User: What surface does this nanobody cover on the toluene tolerance protein from Oceanospirillales?

Target: MGALHRRKEGRSMKWLLSTSLVLWLLSPLAMATESGPEQVVRDITDRMLVLLKEQRALYHSDPETLYRALDELLTPVVAFDAIASSVVSAKYNRDATPEQMQRFEGVFKRSLVEFYGKAISQFDDSQFNITIVVKPVDPGKLDKRRVPVDMDVTTANGTLIPLTYTMFQDDNGNWKMRNVIVNGINIGKLFRTQFDQAMQDNNKNLQYVIDNWGAILSQSNELQSS

Starting binder: QVQLQESGGGLVQPGGSLRLSCAASGTPFILLTLGWYRQAPGKERELVASIKGDDDTNYAESVEGRFTISRDNVKNTLYLQMNSLKPEDTAMYYCRDRVTDSWGQGTQVTVSS

Here is the predicted structure of the unmutated complex.
Amino acid sequence: MGALHRRKEGRSMKWLLSTSLVLWLLSPLAMATESGPEQVVRDITDRMLVLLKEQRALYHSDPETLYRALDELLTPVVAFDAIASSVVSAKYNRDATPEQMQRFEGVFKRSLVEFYGKAISQFDDSQFNITIVVKPVDPGKLDKRRVPVDMDVTTANGTLIPLTYTMFQDDNGNWKMRNVIVNGINIGKLFRTQFDQAMQDNNKNLQYVIDNWGAILSQSNELQSS
Amino acid sequence: QVQLQESGGGLVQPGGSLRLSCAASGTPFILLTLGWYRQAPGKERELVASIKGDDDTNYAESVEGRFTISRDNVKNTLYLQMNSLKPEDTAMYYCRDRVTDSWGQGTQVTVSS
Repeated sequence: MGALHRRKEGRSMKWLLSTSLVLWLLSPLAMATESGPEQVVRDITDRMLVLLKEQRALYHSDPETLYRALDELLTPVVAFDAIASSVVSAKYNRDATPEQMQRFEGVFKRSLVEFYGKAISQFDDSQFNITIVVKPVDPGKLDKRRVPVDMDVTTANGTLIPLTYTMFQDDNGNWKMRNVIVNGINIGKLFRTQFDQAMQDNNKNLQYVIDNWGAILSQSNELQSS
Repeated sequence: QVQLQESGGGLVQPGGSLRLSCAASGTPFILLTLGWYRQAPGKERELVASIKGDDDTNYAESVEGRFTISRDNVKNTLYLQMNSLKPEDTAMYYCRDRVTDSWGQGTQVTVSS
């Protein structure tokens, strides 16, 4: 151990440096094999980009195949159960049955899958020259169960769209997304506000709001022409 | 493709108020980076106001304190509240998304006595 620090002698320094170098290299590899939250975001982003390049045209010809691909991509890394519970919130969760919450989870996931599919379909080939940078997470924050992962998307015309994923480690040690802030807009809060508004607009009829959630989200302002 | 439709323009007396609306469809609203622009006759189109997120606003000096930009992410609508209108505010007003470089068709605002 002490000989590891005496470089002036040249004795076995190659061995000592090689041993220390190997240990340092193993530390990053151990962290990479555990799939930290920033690596999960990078992996999903890379796979989303491949999907965009190869399959976005399906939106026009076979959208269900695109939606299935998105569902398969997102399901392992998005905490849909926790998000659905948070969107309904404690305000309405008290009165929800387990069946209602399970149904909302499915409807919410489908609506989110359609959201990503629609967003993907809006990019043409010239706009696909985007730059994506997933920022490293401060190692000191990795001991927490809730970790923000920042990502910058720069569009082909130079417009910066910042995203922050709220990553949460489940009981199995898997990192999953529970929220995202897109372009300064907190999506979890937006969905919760939309859910509360839908409840107020429909006499607090929880079953109706759950059953019509996709339509409620996709509804444009019908009074645009007024 | 994103579609933007402005409304709420019209003829108003100096000192009056108008509220412009820009309805967006065809793309998730939260992905849009929206602003109001105007073009007076014989002049170039100029930025009036822009908003990033819910409340990060920027205004042209000529309208600061009189105009307020806002967005409603539930109704997918961008607004411009225009108070204390002046004859020099007379222009065609346009809503624009910078991400897709898309423009609405515009709504005319005319301020005259």

Expert: It covers a largely nonpolar patch including Phe115, Ala119, Ile185 and Ile187, along with Asn183 and the strand around Ile161. All structures and outcomes here are computed rather than measured, so real binding may differ.

Numbering runs sequentially along each chain, without an antibody scheme. Residues mentioned from 115 upward are the target's, and the rest are the binder's. Each step is compared with the current lead, initially the starting binder.

User: Is binding lost with threonine 27 to valine?

Expert: No, it's predicted to be preserved. Thr27 in CDR1 has no stable partner, while valine rests against the target's Phe123 and the binder shifts. The added nonpolar contact brings no clear benefit, so the change isn't kept.

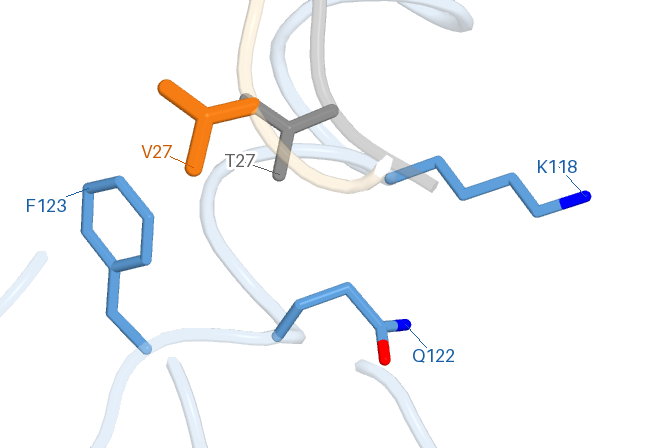
Threonine 27 to valine, with the old side chain gray, the new one orange, and target Lys118, Gln122 and Phe123 blue. Dashes in these pictures mark polar contacts in a single prediction; the description keeps to bonds found in a majority of the models.

User: Is binding gained or reduced with leucine 31 to glutamate?

Expert: Sharply reduced, in the prediction. Leu31 in CDR1 only grazes the target's Val182, yet the variant can't be placed reliably. A charge may be costly beside this nonpolar surface. Leucine stays.

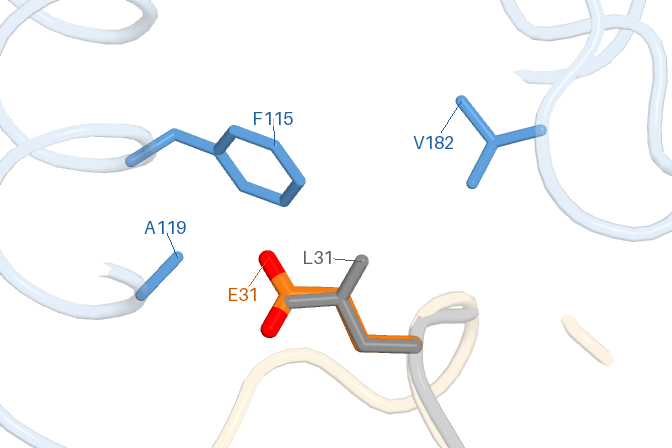
Leucine 31 to glutamate, overlaid on the earlier pose, near target Phe115, Ala119 and Val182.

User: Tell me whether glycine 26 to arginine affects binding.

Expert: It doesn't appear to in the model. Either residue at this CDR1 position merely brushes the target's Gln122, so the long charged side chain finds no new partner. Framework Ala23 loses contact with Gln224 at no evident cost. Glycine stays.

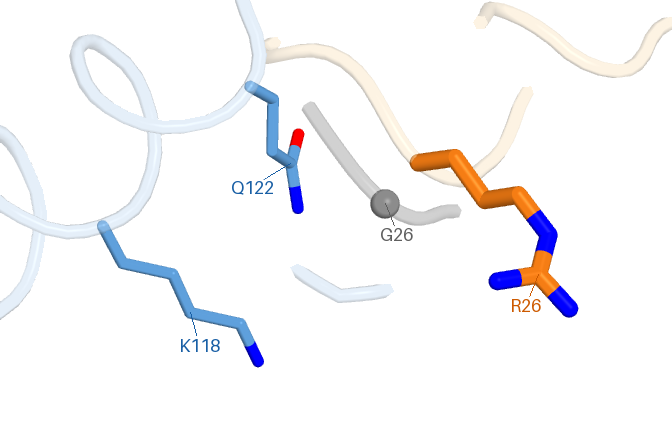
Glycine 26 to arginine, beside target Lys118 and Gln122.

User: With glycine 26 to alanine, isoleucine 30 to valine and glycine 53 to arginine, is binding tighter or looser than the current lead's?

Expert: Looser, by prediction. In the lead, Ile30 in CDR1 lies against the target's Ile185 and Ile187, and Gly53 in CDR2 hydrogen-bonds to Asn183, backbone to backbone. The variant has no dependable pose and is dropped. Arginine might crowd that pairing, but no change is isolated.

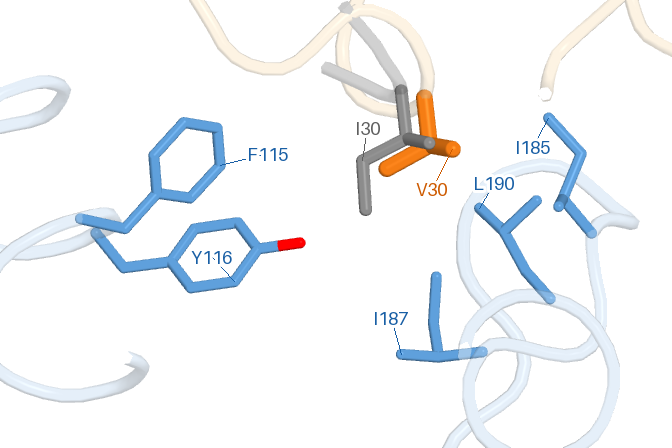
Isoleucine 30 to valine, among target Phe115, Ile185, Ile187 and Leu190.

User: Is binding lost with isoleucine 30 to threonine?

Expert: No, it's expected to hold. Threonine still meets the target's Ile185 and Ile187, perhaps because it branches at the beta carbon as isoleucine does. Binder Leu31 also gains contact with Tyr116, but the lead is unchanged.

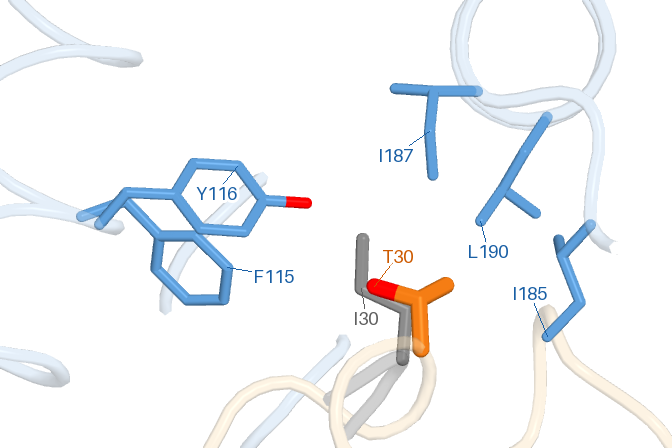
Isoleucine 30 to threonine, among target Tyr116, Ile185 and Ile187.

User: Is binding gained or reduced with threonine 27 to serine, proline 28 to phenylalanine and threonine 33 to histidine?

Expert: Neither; predicted binding is about the same. In a shifted pose, Ser27 grazes the target's Gln122, and Phe28 covers Phe115 and Ala119 as proline does. His33 keeps threonine's hydrogen bond to Asn183 and adds contact with Thr159, while Ile30 gains a backbone bond to Asn183. These CDR1 changes aren't kept.

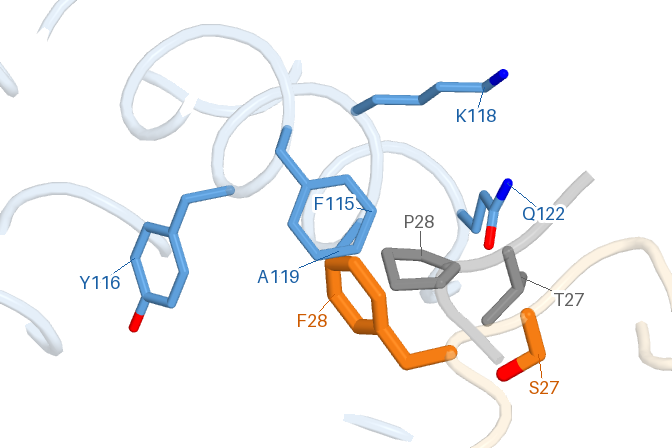
Proline 28 to phenylalanine and threonine 27 to serine, near target Phe115, Ala119 and Gln122.

User: Tell me whether leucine 31 to tyrosine with glycine 53 to valine affects binding.

Expert: It seems to: modelled binding weakens greatly. Leu31's light touch on the target's Val182 and Gly53's bond with Asn183 give way to an uncertain pose. Both replacements add bulk, and either might obstruct the fit. Neither is kept.

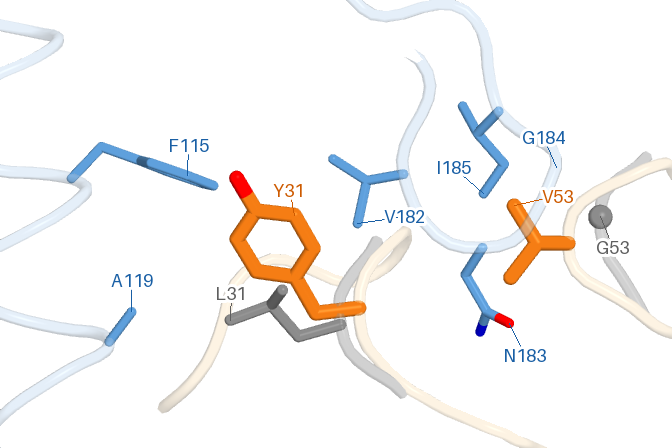
Leucine 31 to tyrosine and glycine 53 to valine, overlaid on the earlier pose, near target Val182, Asn183 and Gly184.

User: Does isoleucine 30 to glutamate with leucine 31 to glutamine make binding tighter or looser?

Expert: Much looser, the prediction says. The original side chains meet the target's Ile185, Ile187 and, lightly, Val182, while the variant finds no convincing placement. Putting a charge and an amide against those greasy residues is the likely problem. The lead stands.

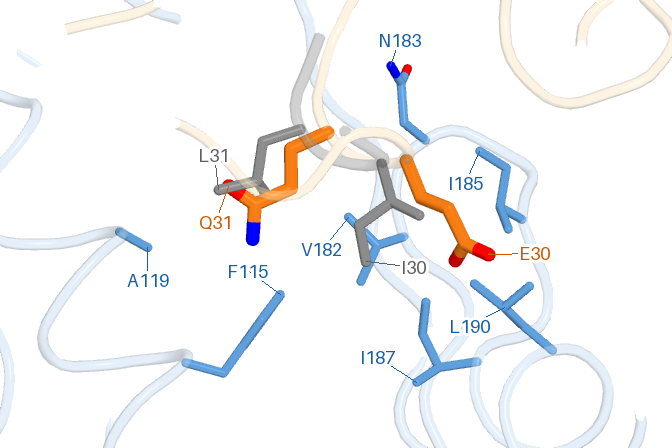
Isoleucine 30 to glutamate and leucine 31 to glutamine, overlaid on the earlier pose, near target Val182, Ile185 and Ile187.

User: Is binding lost with threonine 27 to tyrosine and aspartate 54 to glutamate?

Expert: No, a gain is predicted. Tyr27 reaches the target's Phe123, which threonine doesn't. In CDR2, Asp54 only skims Ile185, whereas the longer glutamate forms a salt bridge with Lys189. Either could explain the gain, which comes despite binder Ala23 leaving Gln224. This becomes the current lead.

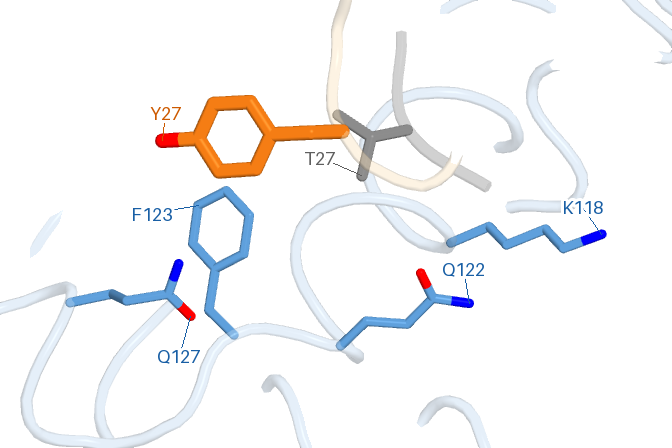
Threonine 27 to tyrosine, near target Gln122, Phe123 and Gln127.

User: Is binding gained or reduced with phenylalanine 29 to tryptophan, glycine 53 to proline and valine 99 to glycine?

Expert: Heavily reduced, as computed, with no trustworthy pose. In the lead, Phe29 has no consistent contact, Gly53 pairs with the target's Asn183, and Val99 in CDR3 leans on Ile161 and bonds through its backbone to Asn157. Proline might distort the pairing, and glycine has no side chain to offer Ile161, but their effects can't be separated. All are discarded.

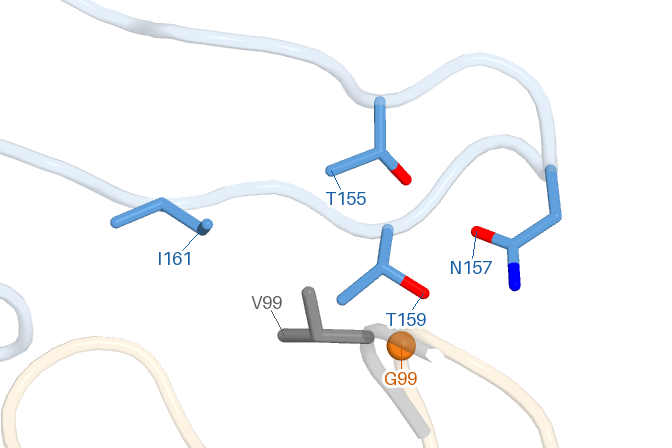
Valine 99 to glycine, overlaid on the earlier pose, near target Asn157, Thr159 and Ile161.

User: Tell me whether tyrosine 27 to threonine, threonine 33 to glutamine and arginine 98 to alanine affect binding.

Expert: They seem to: predicted binding improves. Gln33 keeps the hydrogen bond to the target's Asn183, lies against it, and also bonds to Leu160's backbone, plausibly through its longer reach. Ala98 in CDR3 retains arginine's backbone bonds to Asn157 and Thr159, while Thr27 gives up Phe123 and grazes Gln122. Binder Pro28 gains contact with Phe115, and a backbone bond to Asn183 passes from Leu32 to Leu31. The changes go forward together.

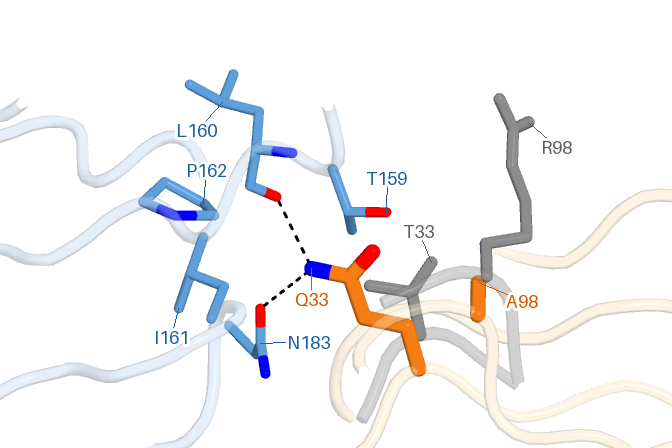
Threonine 33 to glutamine and arginine 98 to alanine, near target Thr159, Leu160 and Asn183.

User: Does the leucine 31 to isoleucine variant bind more tightly or more loosely than the current lead?

Expert: More tightly, in the model. Both residues make the same backbone hydrogen bond to the target's Asn183, so the contacts don't explain the gain. Beta branching might steady the loop. Ile31 joins the lead.

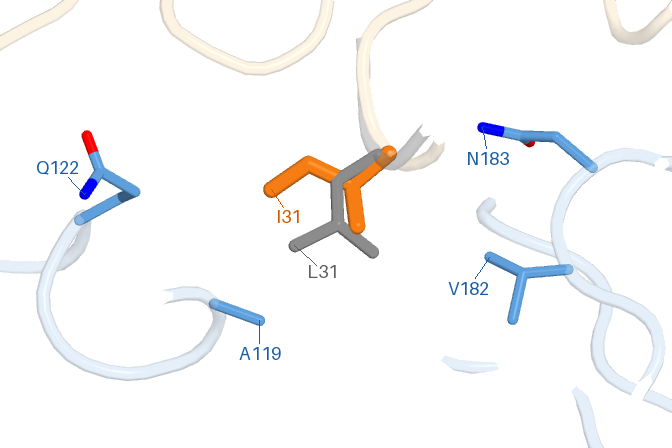
Leucine 31 to isoleucine, near target Ala119, Val182 and Asn183.

User: Is binding lost with lysine 52 to alanine and glutamate 54 to isoleucine?

Expert: Yes, it's expected to decline. Position 52 loses its faint contact with the target's Asn183. Glu54, which in this lead only skims Ile185, becomes an isoleucine that skims Gly184. Such light contacts explain little, though removing CDR2's charges may matter. Neither change is kept.

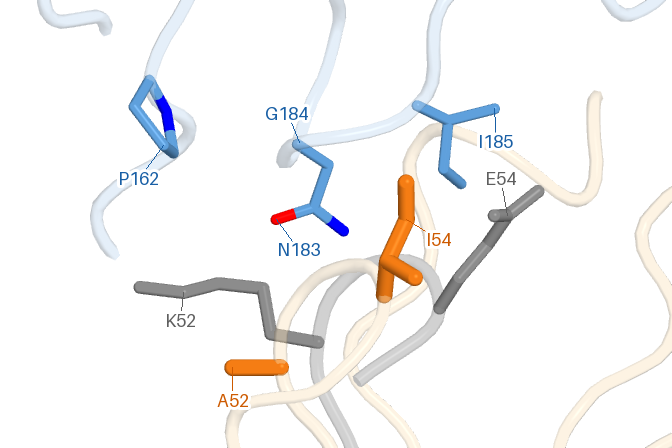
Glutamate 54 to isoleucine and lysine 52 to alanine, near target Asn183, Gly184 and Ile185.

User: Is binding gained or reduced with alanine 98 to isoleucine?

Expert: Neither; it's computed to be about level. Isoleucine keeps the backbone bond to the target's Asn157 and trades the one to Thr159 for packing against that residue, apparently an even exchange. Alanine stays.

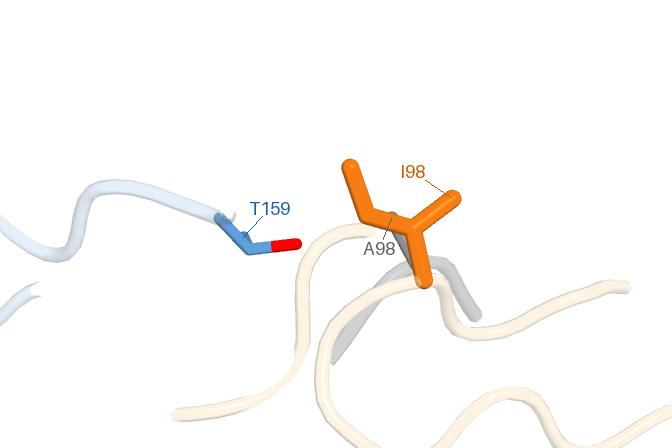
Alanine 98 to isoleucine, beside target Thr159.

User: Tell me whether isoleucine 30 to leucine, lysine 52 to arginine and glycine 53 to lysine affect binding.

Expert: They seem to: predicted binding falls steeply. Leu30 gains the target's Leu190 but loses Phe115 and Val182, which Ile30 reaches in this lead. Arg52 settles against Pro162 and Asn183, where lysine makes scant contact. Lys53 meets Gly184 but forfeits the backbone pairing with Asn183, possibly a costly loss. Binder Gly26 also loses its backbone bond to Gln122. The lead stands.

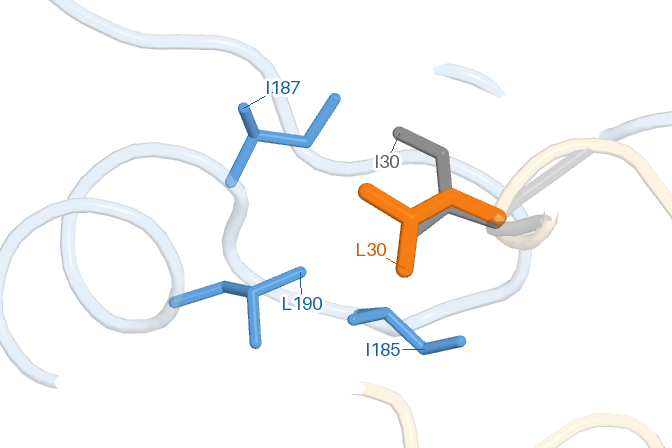
Isoleucine 30 to leucine, with the old binder overlaid on the new pose, near target Ile185, Ile187 and Leu190.

User: With proline 28 to isoleucine and alanine 98 to leucine, is binding tighter or looser?

Expert: Neither; it's modelled to bind about as well. Ile28 keeps proline's contacts with the target's Phe115 and Ala119, though not Lys118, and Leu98 keeps the backbone bonds to Asn157 and Thr159. Both sites seem to accept larger nonpolar residues, but neither change goes forward.

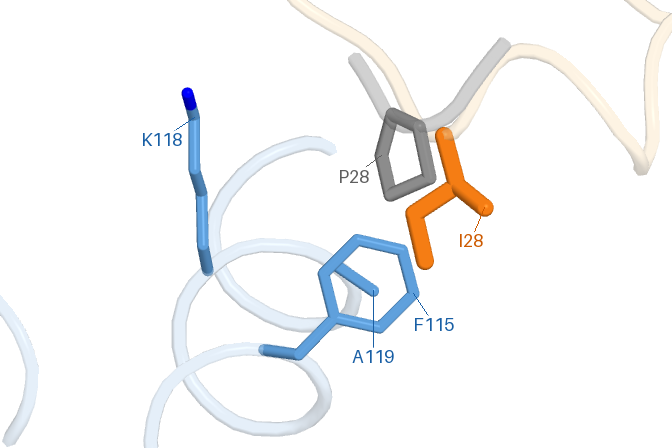
Proline 28 to isoleucine, near target Phe115, Lys118 and Ala119.

User: Is binding lost with proline 28 to threonine, glutamine 33 to asparagine and alanine 98 to arginine?

Expert: Yes, a large decline is predicted. Thr28 leaves the target's Lys118 and Ala119 and hardly reaches Phe115. The shorter Asn33 bonds to Asn183 but misses Leu160, and Arg98 loses the bonds to Asn157 and Thr159. Binder Gly26, Asn76 and Val99 lose contacts too, while Glu54 and Val74 gain some. Earlier leads accommodate Arg98, so the other changes or the combination may be responsible. None is kept.

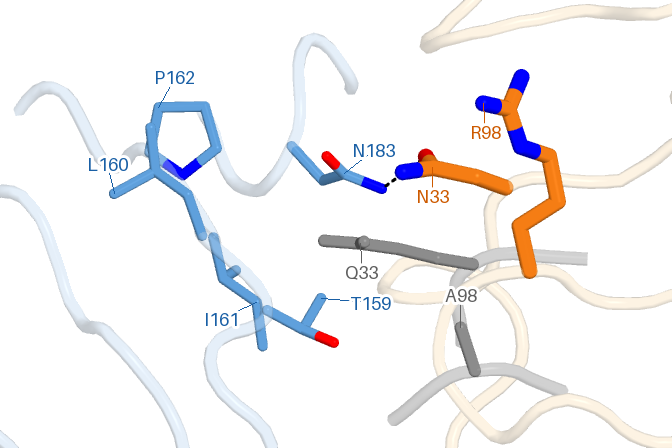
Glutamine 33 to asparagine and alanine 98 to arginine, near target Thr159, Leu160 and Asn183.

User: Is binding gained or reduced with isoleucine 30 to leucine alone?

Expert: Reduced, by prediction. Leucine keeps the target's Asn183, Ile185 and Ile187 but again swaps Phe115 and Val182 for Leu190, and framework Asn76 loses its hydrogen bond to Asn221. The isomers are equal in size, so shape probably matters. The drop is milder than with Arg52 and Lys53 included, suggesting that pair does further harm. Isoleucine stays.

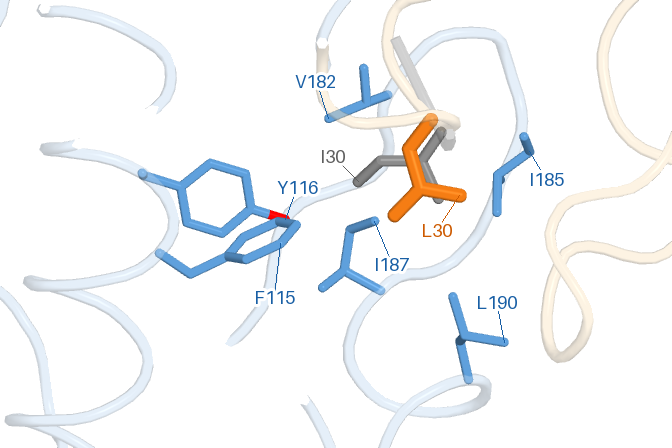
Isoleucine 30 to leucine, among target Phe115, Val182, Ile185, Ile187 and Leu190.

User: Which design comes out best, and what does this target want?

Expert: The best is the current lead: QVQLQESGGGLVQPGGSLRLSCAASGTPFIILQLGWYRQAPGKERELVASIKGEDDTNYAESVEGRFTISRDNVKNTLYLQMNSLKPEDTAMYYCRDAVTDSWGQGTQVTVSS

It carries leucine 31 to isoleucine, threonine 33 to glutamine, aspartate 54 to glutamate and arginine 98 to alanine. It is predicted to bind far better than the start, with moderate confidence in the interface. Only Ile31's benefit is isolated in a step of its own.

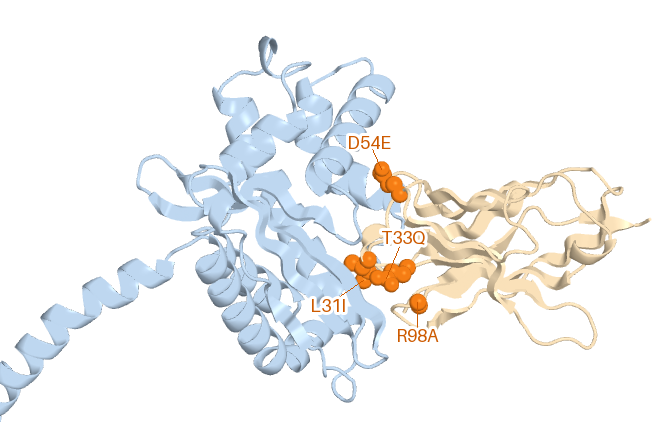
The whole final complex, with the target pale blue, the binder pale orange, and side chains that differ from the start as orange spheres.

The predictions favor a nonpolar stretch of CDR1: proline or another hydrophobic residue at 28 over the target's Phe115 and Ala119, isoleucine at 30 against Phe115, Val182, Ile185 and Ile187, and isoleucine at 31. They also favor hydrogen bonds to the target's Asn183, from the backbones of Ile30, Ile31 and Gly53 and from a glutamine at 33 long enough to reach Leu160 as well.

In CDR3, Val99 covers Ile161, while position 98 works mainly through its backbone and accepts several side chains. Framework Asn73, Val74 and Asn76 extend the interface. Glu54 remains, though its salt bridge doesn't persist.

The predictions argue against glutamate at 31 and leucine at 30. Replacing Gly53 also looks risky: every variant that does so fares worse, although always alongside other changes.